Interviewer: How does a small protein grip a site where hydrophobic side chains on exposed strands lie among charged, polar loops? It has to cover the greasy patches without stranding the charges away from water. That is the problem posed by a YbaY family lipoprotein from an unclassified Variovorax.

The target sequence is: MNTTTSTDKAPALRVTGSVTFRERIALDPSAEIVVHLLDVSRMDVAAVVLAEQRIRADGRQVPFNFALSVDPARIDPRMRYNVSARILQGDKLLFISDTAYPVLTQGRGTTADLMLVRVAR

The starting minibinder, 88 residues long, is: SEKEKEIKKLVKKLIEALKKKDIKEVMEVLSELLKLGVVVIIFLDEDGNVQLSVIDNNGEEIEYTLGVKFSSKDGKIKLVRKYREEEQ

A model of the two together, with the target as the first chain:
């Protein structure tokens, strides 16, 4: 006797990866790693944030794994999408991505491993 | 706020200067943004288009992809979060 299987819609498209930096710096437990999935298709205008994850360091150190979920209906195969990240402590910017990390379209996969740079050493 | 309005004005000016490849104006606008504590990062995507990240004092980021291409020889603009108060 089998039970009825559950069929629920979930966010079907996941963008995953890691955030790290090279400096041997321990993050304060209150530091936040902020990861965005961005629609960067339109030139000369602000990118649209499609998904965000905020991760508190909580005594952990790099690398931090992230998982962003987005409705596939929001993804147009002709458009461009990037992942970006930054690390904040309060309003102080500590690290930020300085490289484009394209995902999802244009022959790209669903994974990005971000190497951040230190702000104002 | 008035500071946010000034930052938006300067960012629009920065974008136009980058599109014209007017390096002198780019540096002037970056100096003004630095005085306001704004971090600006300029780099290239895979296609050579200019990527611009603007981070305000609250850590809020706005990213732009510009319809202008730079080569690696056009120079690099270093990450600048605030006036260099943290350097020793």
């Amino acid at each position: 006797m089998n039970t009825t299987t559950s069929t629920d819609k979930a966010p079907a498209l996941r963008v995953t990866g890691s955030v790290t930096f090279r400096e041997r710096i321990a993050l304060d437990p209150s530091a936040e790693i902020v990861v965005h999935l961005l629609d960067v298709s339109r030139m000369d205008v602000a990118a649209v944030v499609l998904a965000e994850q905020r991760i508190r360091a909580d005594g952990r150190q790099v690398p931090f794994n992230f998982a962003l979920s987005v409705d596939p209906a929001r993804i147009d195969p002709r458009m461009r999408y990037n992942v970006s990240a930054r690390i904040l402590q309060g309003d102080k910017l500590l690290f930020i991505s300085d490289t484009a990390y394209p995902v999802l379209t244009q022959g790209r996969g669903t994974t990005a491993d971000l190497m951040l740079v230190r702000v104002a050493r | 706020s008035e500071k946010e309005k000034e930052i938006k004005k300067l960012v629009k000016k920065l974008i136009e200067a980058l599109k014209k490849k007017d390096i002198k104006e780019v540096m002037e606008v970056l100096s003004e943004l630095l005085k306001l504590g704004v971090v600006v990062i300029i780099f290239l995507d895979e296609d050579g288009n200019v990527q611009l990240s603007v981070i305000d004092n609250n850590g809020e980021e706005i990213e732009y992809t510009l319809g202008v291409k730079f080569s690696s020889k056009d120079g690099k603009i270093k990450l600048v979060r605030k006036y260099r108060e943290e350097e020793q």

Designer: Every structure and outcome here is computed by a predictive model, and none rests on a binding measurement. Each mutant is built on the best design so far, called the reference, and compared with it.

Interviewer: What does p.Val39His/p.Phe43Asn do to the binder's first strand?

Designer: Val39 grazes target Leu93, and Phe43 rests against target Asp98, Thr99 and Ala100. The modelled interface deteriorates. No reliable binding arrangement emerges, perhaps because both edits trade hydrophobic surface for polar groups.

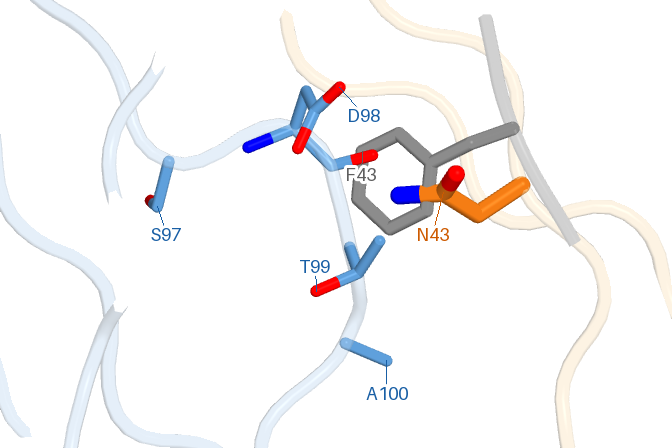
The edit p.Phe43Asn near target Ser97, Asp98, Thr99 and Ala100, with the old side chain gray, the new one orange and target residues blue. Each close-up shows one of several predicted models, with close polar atoms joined by dashes; only those that persist from model to model count as bonds in the text.

Interviewer: What about p.Asp45Tyr/p.Glu86Ser?

Designer: Asp45 in the first strand brushes target Ala100, and Glu86 in the third helix brushes target Ala120. This mutant is expected to be a weaker binder. Its placement is uncertain, so contacts cannot say why.

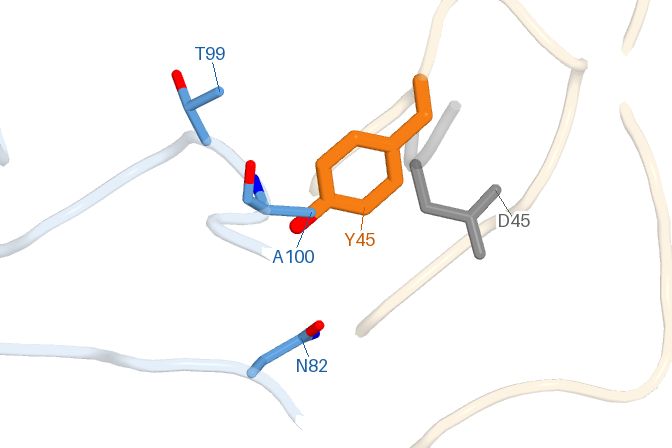
The edit p.Asp45Tyr, overlaid on the reference pose, near target Asn82, Thr99 and Ala100.

Interviewer: And p.Ile15Leu/p.Thr65Ile?

Designer: Ile15 in the first helix just reaches target Asp44. Thr65 in the third strand lies against target Met43 and pairs its backbone with that of Asp44. The edits are predicted to diminish binding. No dependable complex forms; losing the threonine hydroxyl may matter, but so may reshaping residue 15.

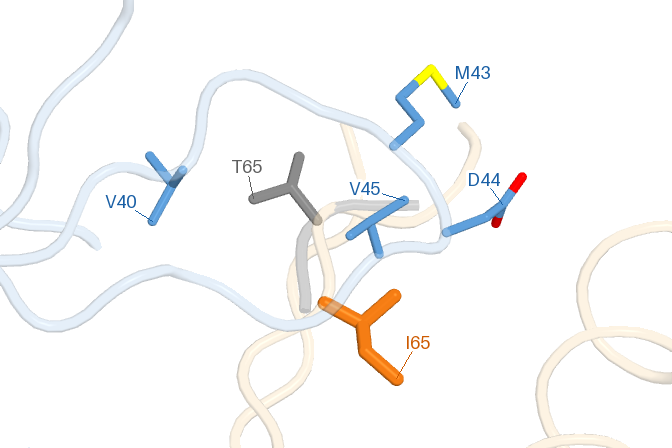
The edit p.Thr65Ile beside target Val40, Met43, Asp44 and Val45.

Interviewer: How does p.Leu79His fare?

Designer: Leu79 sits in a binder loop, with no lasting target contact. The modelled interface improves, and this mutant becomes the reference. Histidine finds no consistent partner either, so the contacts leave the gain unexplained.

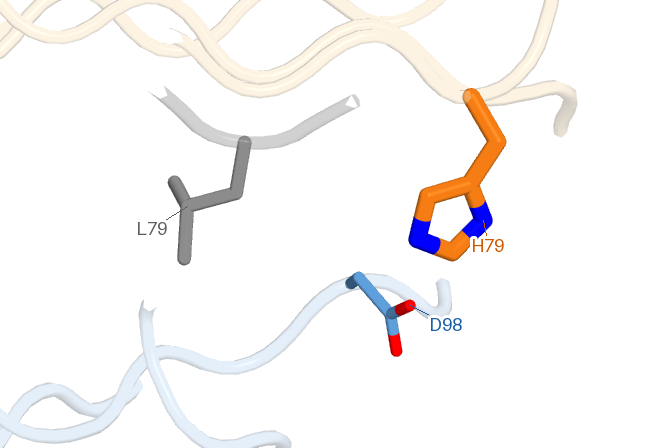
The edit p.Leu79His near target Asp98, with the old binder overlaid on the new pose.

Interviewer: What happens with p.Phe43Leu/p.His79Leu?

Designer: Phe43 covers target Asp98 through Ala100, while His79 has no regular partner. The pair is computed to be strongly unfavorable, and the binder cannot be placed reliably. Reverting position 79 undoes a gain, and leucine, although hydrophobic, may be a poor substitute for a flat ring.

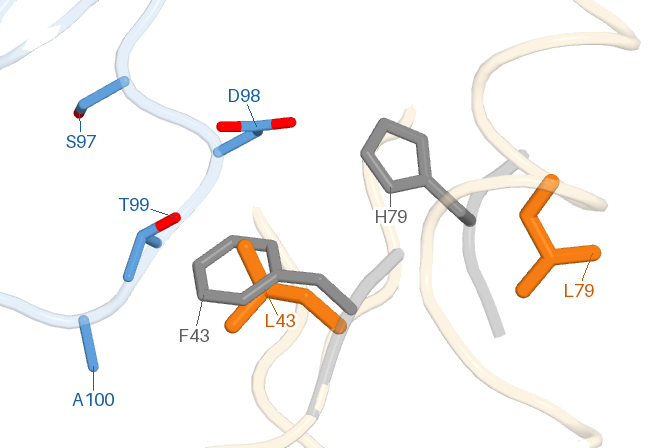
The edits p.Phe43Leu/p.His79Leu with target Ser97 through Ala100.

Interviewer: What of p.Asn57His/p.Glu60Tyr?

Designer: The binder's loop residue Asn57 skims target Asp91, and Glu60 in the third strand forms a salt bridge with target Arg54. These edits are expected to reduce affinity. Neither new residue keeps a stable contact, and losing the charge pair is a plausible cause.

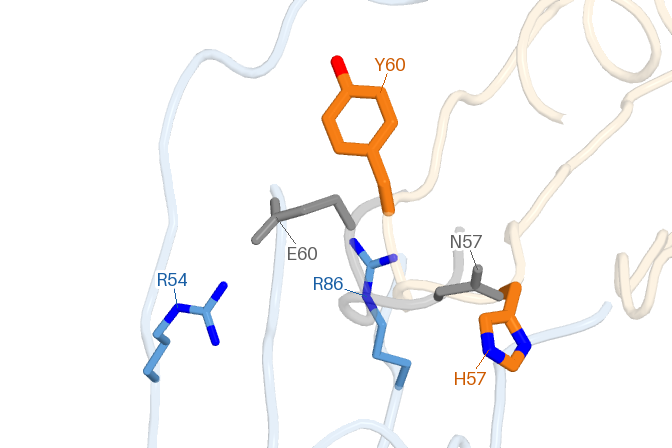
The edits p.Asn57His/p.Glu60Tyr with target Arg54 and Arg86.

Interviewer: And p.Phe43His/p.Arg84Ile?

Designer: Phe43 lies across target Asp98 through Ala100, and Arg84 in the third helix grazes target Asp91. The modelled interface deteriorates, leaving no trustworthy pose. Histidine's ring may be too small and polar, though either edit could be responsible.

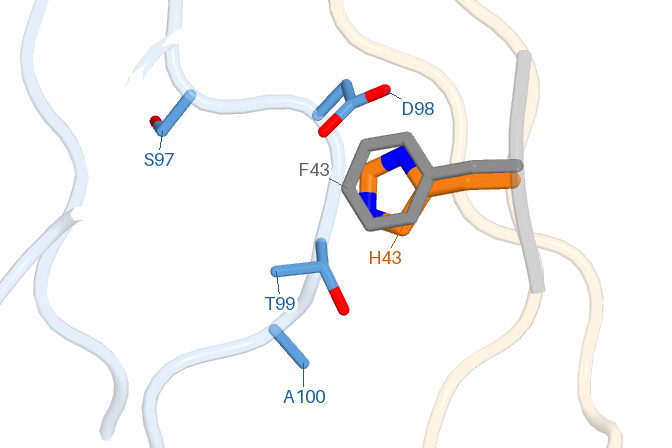
The edit p.Phe43His against target Ser97 through Ala100.

Interviewer: What does p.Asn58Glu/p.Glu86Tyr do?

Designer: Asn58, in a binder loop, brushes target Asp91, and in this reference Glu86 forms a salt bridge with target Arg121. The combination is predicted to diminish binding. Glu58 still brushes Asp91, while Tyr86 only skims target Arg118, Val119 and Ala120. Repulsion between the acids and the lost bridge could both contribute.

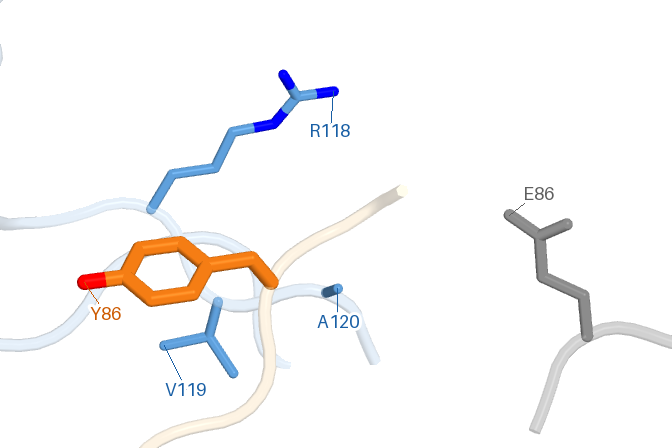
The edit p.Glu86Tyr near target Arg118, Val119 and Ala120, with the old binder overlaid on the new pose.

Interviewer: How about p.Asn49Tyr/p.Arg84Tyr?

Designer: Asn49 in the second strand makes glancing contact with target Met43, as Arg84 does with target Asp91. The mutant is expected to be a stronger binder, and both edits are carried forward. Tyr49 settles against Met43, while Tyr84 has no lasting contact. An aromatic ring suits methionine's polarizable side chain, which may explain the gain, though the edits are not separated.

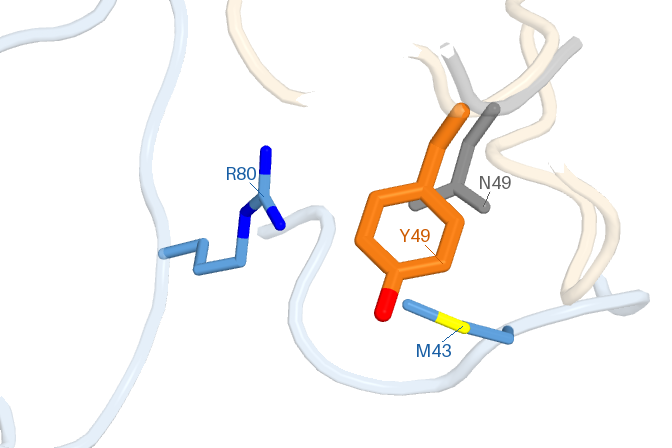
The edit p.Asn49Tyr beside target Met43 and Arg80.

Interviewer: And p.Glu63Gln/p.Glu86Leu?

Designer: Glu63 in the third strand leans on target Leu38, pairs backbones with target Ala47 and hydrogen-bonds to target Ser84. Glu86 now lacks a regular partner. The pair is computed to be favorable and joins the reference. Gln63 keeps the Leu38 and Ala47 contacts but drops the Ser84 bond, and Leu86 stays unengaged. A neutral amide may be cheaper to bury beside leucine, but no new contact accounts for the result.

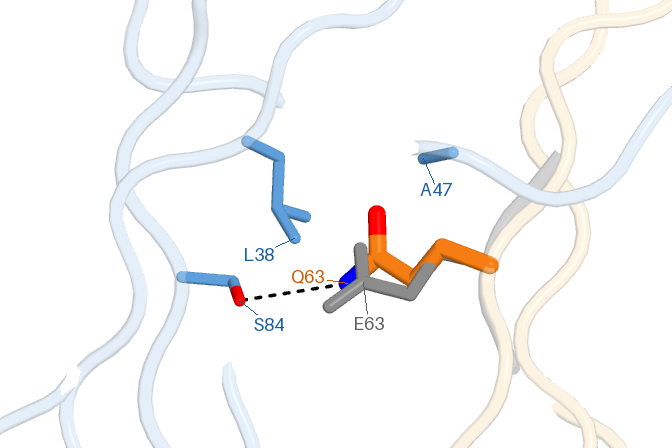
The edit p.Glu63Gln with target Leu38, Ala47 and Ser84.

Interviewer: What comes of p.Asp47Glu/p.Leu66Val?

Designer: Both sit in binder loops. Asp47 forms a salt bridge with target Arg80, and Leu66 grazes target Met43 and Asp44. The edits are predicted to boost binding, and both are kept. Glu47 only brushes Arg80, and Val66 grazes the same residues as before. Elsewhere, binder Ile15 closes against Asp44, and binder Thr65 hydrogen-bonds to the backbone of target Val40, so the benefit may be an indirect shift in fit.

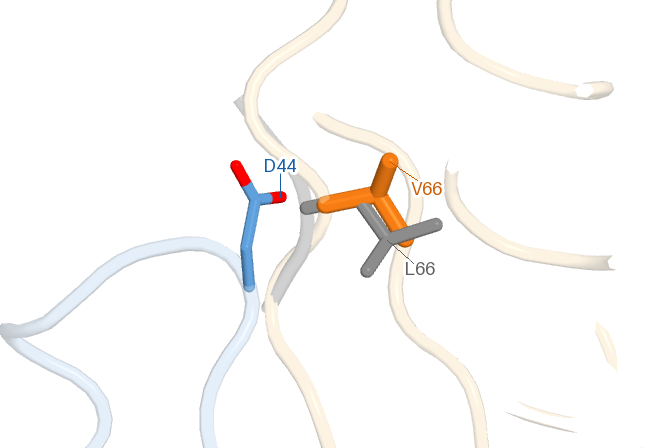
The edit p.Leu66Val near target Asp44.

Interviewer: What about p.Ile41Val/p.Asn58Lys?

Designer: Ile41 in the first strand rests on target Ile96 and Asp98, and Asn58 skims target Asp91. Predicted binding is about the same, so the reference stays. Both new residues keep those contacts. Valine seems large enough, and lysine gains no salt bridge.

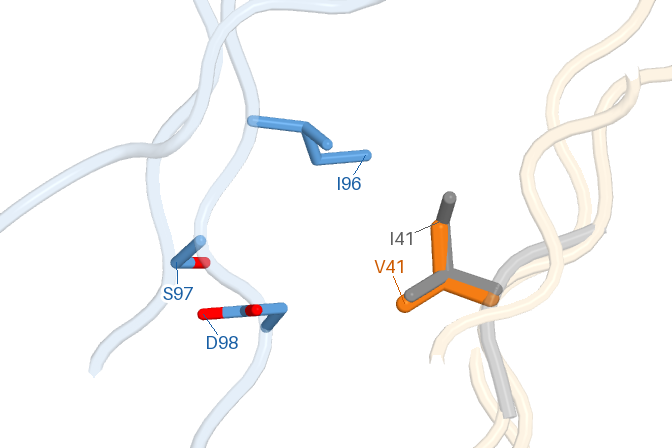
The edit p.Ile41Val against target Ile96, Ser97 and Asp98.

Interviewer: And p.Leu34His/p.Asn58Lys?

Designer: Leu34 in the second helix has no consistent target contact, and Asn58 just reaches target Asp91. The modelled interface is essentially unchanged, and neither edit is kept. His34 stays unengaged and Lys58 merely brushes Asp91, suggesting that both are peripheral.

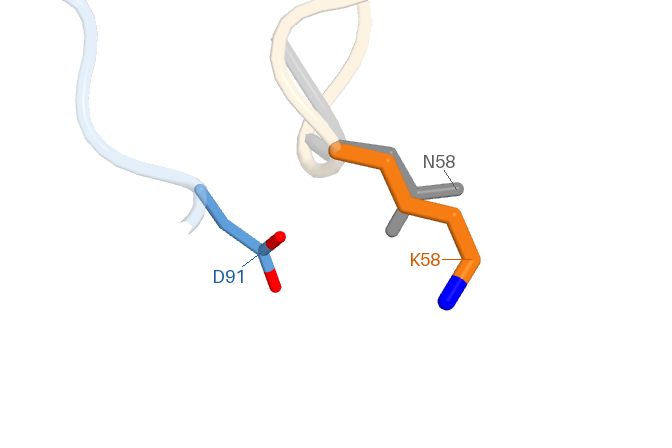
The edit p.Asn58Lys near target Asp91.

Interviewer: How does p.Ile15His/p.Gly59Val fare?

Designer: Ile15 lies against target Asp44, and the backbone of Gly59, in the third strand, hydrogen-bonds to target Arg86. This mutant is expected to be a much weaker binder. No credible pose emerges. A branched side chain may crowd the glycine site or strain its backbone, though His15 could also be at fault.

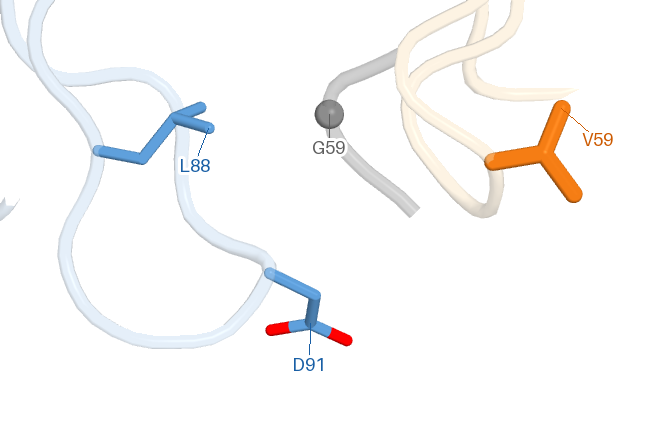
The edit p.Gly59Val, overlaid on the reference pose, near target Leu88 and Asp91.

Interviewer: What of p.Asn58Lys/p.Tyr84Glu?

Designer: Asn58 grazes target Asp91, and Tyr84 has no stable partner. The pair is computed to be roughly neutral, so the reference stands. Lys58 still grazes Asp91, and Glu84 finds no partner. This hints that the earlier tyrosine pair owes more to Tyr49.

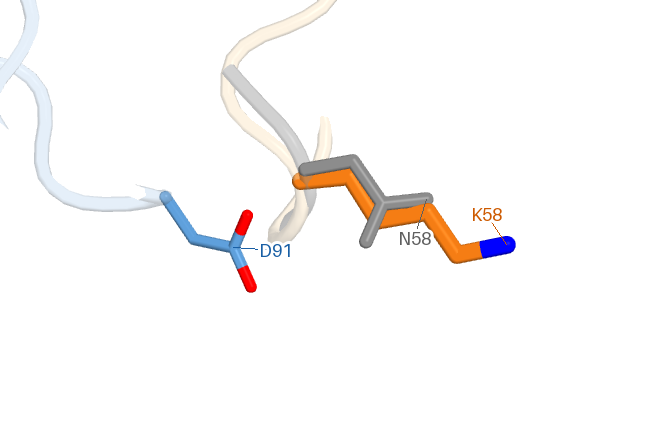
The edit p.Asn58Lys beside target Asp91.

Interviewer: What does p.Phe43Glu do?

Designer: It replaces the ring spanning target Asp98, Thr99 and Ala100. The edit is expected to reduce affinity. Glu43 touches Thr99 and hydrogen-bonds to the Ala100 backbone, while binder Glu61 gains a hydrogen bond to target Ser84. These bonds apparently cannot repay the lost ring packing, and an acid near Asp98 may add repulsion.

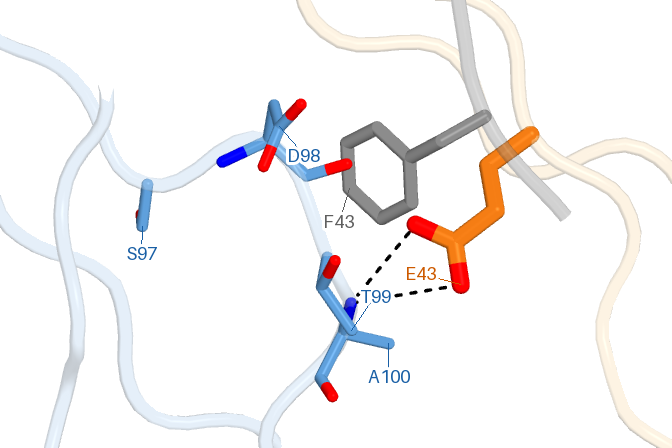
The edit p.Phe43Glu against target Ser97 through Ala100.

Interviewer: And p.Glu61Met/p.Val66Leu?

Designer: Glu61 in the third strand lies along target Arg86 and forms a salt bridge with it; Val66 skims target Met43 and Asp44. Expected affinity hardly moves, and the reference stays. Met61 retains the packing without the bridge, and Leu66 keeps the light contacts. Binder Gln63 gains packing against target Ala47, while binder Ile15 loses its packing against Asp44. Gains and losses may cancel.

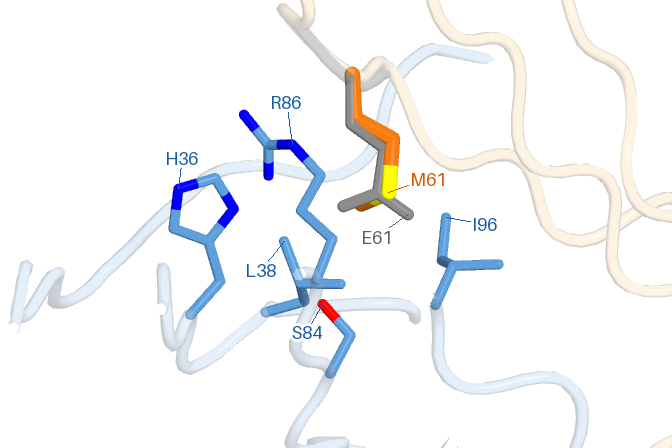
The edit p.Glu61Met among target His36, Leu38, Ser84, Arg86 and Ile96.

Interviewer: How about p.Phe43His/p.Ser53Ile?

Designer: Phe43 covers target Asp98 through Ala100, and Ser53 in the second strand brushes target Ile96. The modelled interface deteriorates. His43 rests on Asp98 and Thr99 and hydrogen-bonds to the backbones of Asp98 and Ala100, while Ile53 only skims Ile96 through Asp98. Binder Glu61 gains a hydrogen bond to target His36, but binder Glu60 loses its bridge to target Arg54. Polar bonds again seem a poor trade for phenylalanine, although Ile53 may share the blame.

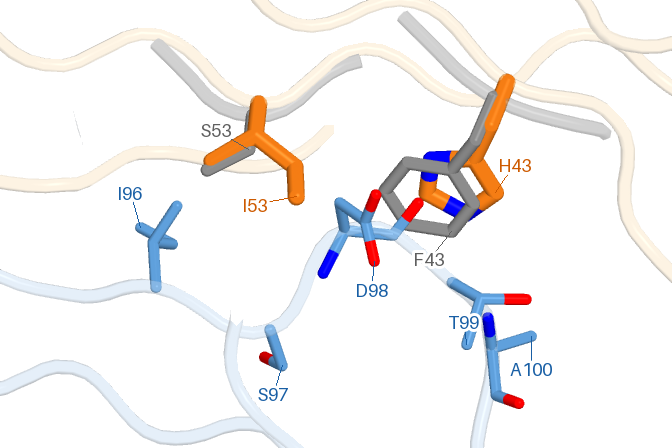
The edits p.Phe43His/p.Ser53Ile with target Ile96 through Ala100.

Interviewer: What happens with p.Asp45Asn/p.Gln51His?

Designer: Asp45 now forms a salt bridge with target Arg80, and Gln51 in the second strand grazes target Val40 and Asn82. Predicted binding stays about level, and neither edit is kept. Asn45 loses the bridge and just reaches target Ala100, while His51 keeps the same light contacts. That bridge may contribute little.

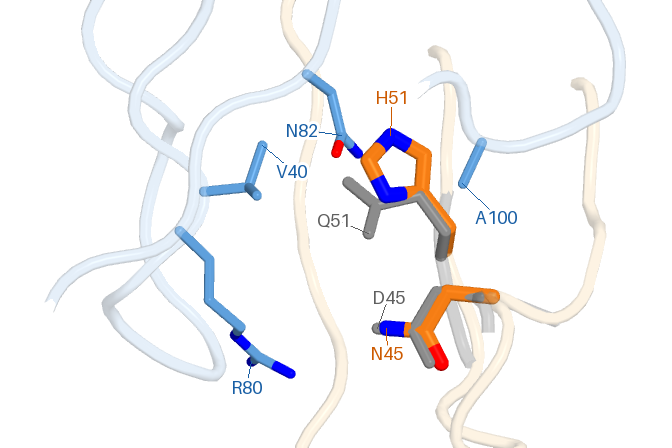
The edits p.Asp45Asn/p.Gln51His with target Val40, Arg80, Asn82 and Ala100.

Interviewer: Which design comes out best overall?

Designer: The one carrying p.Asp47Glu/p.Asn49Tyr/p.Glu63Gln/p.Leu66Val/p.Leu79His/p.Arg84Tyr/p.Glu86Leu. It is expected to be a far stronger binder than the starting design, and its interface is modelled with confidence.

Its sequence is: SEKEKEIKKLVKKLIEALKKKDIKEVMEVLSELLKLGVVVIIFLDEEGYVQLSVIDNNGEEIQYTVGVKFSSKDGKIKHVRKYYELEQ

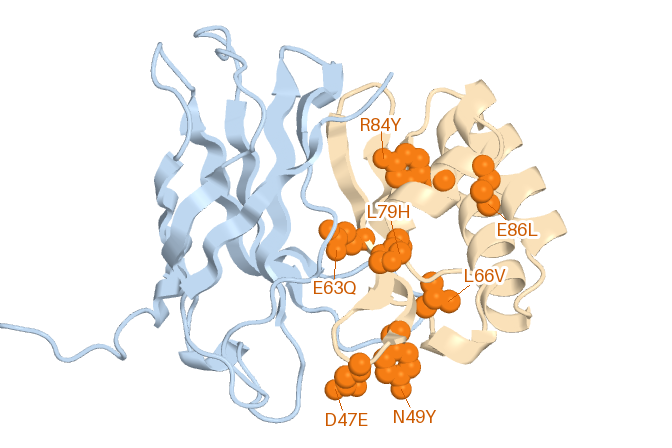
The whole final complex, with the target pale blue, the binder pale orange and side chains that differ from the start as orange spheres.

Interviewer: So what does this target want from a binder?

Designer: The predictions favor a hydrophobic strand face, with binder Val39, Ile41 and Ile55 covering target Leu93 and Ile96, and Phe43 across target Asp98 through Ala100. Valine appears tolerated at binder position 41, but every mutant replacing Phe43 fares worse, with only glutamate examined alone.

They also favor backbone hydrogen bonds along the binder's third strand and the following loop: Gly59 to target Arg86, Gln63 to target Ala47, and Thr65 and Gly67 to target Asp44. Binder Ile62 and Tyr64 add packing over target Val45 and Ala46, while binder Ile15 and Lys19 meet Asp44. An aromatic residue at binder position 49 and a neutral amide at 63 accompany gains, though each comes with a second edit. His79 helps on its own, for reasons the contacts do not show.

Around this core, binder Glu60 and Glu61 meet target Arg86, with Glu60 also reaching target Arg54. Binder Asp45 and Glu46 pair with target Arg80, and binder Arg81 with target Asp98. The charges at binder positions 45 and 61 appear dispensable, whereas an acid at 60 looks worth keeping.

The predictions argue against trading Phe43 for a polar or smaller side chain, even one that adds hydrogen bonds. More tentatively, since the evidence comes from paired edits, they disfavor bulk at binder position 59, an acid at 58 beside target Asp91, and replacing binder Ile15 or Thr65.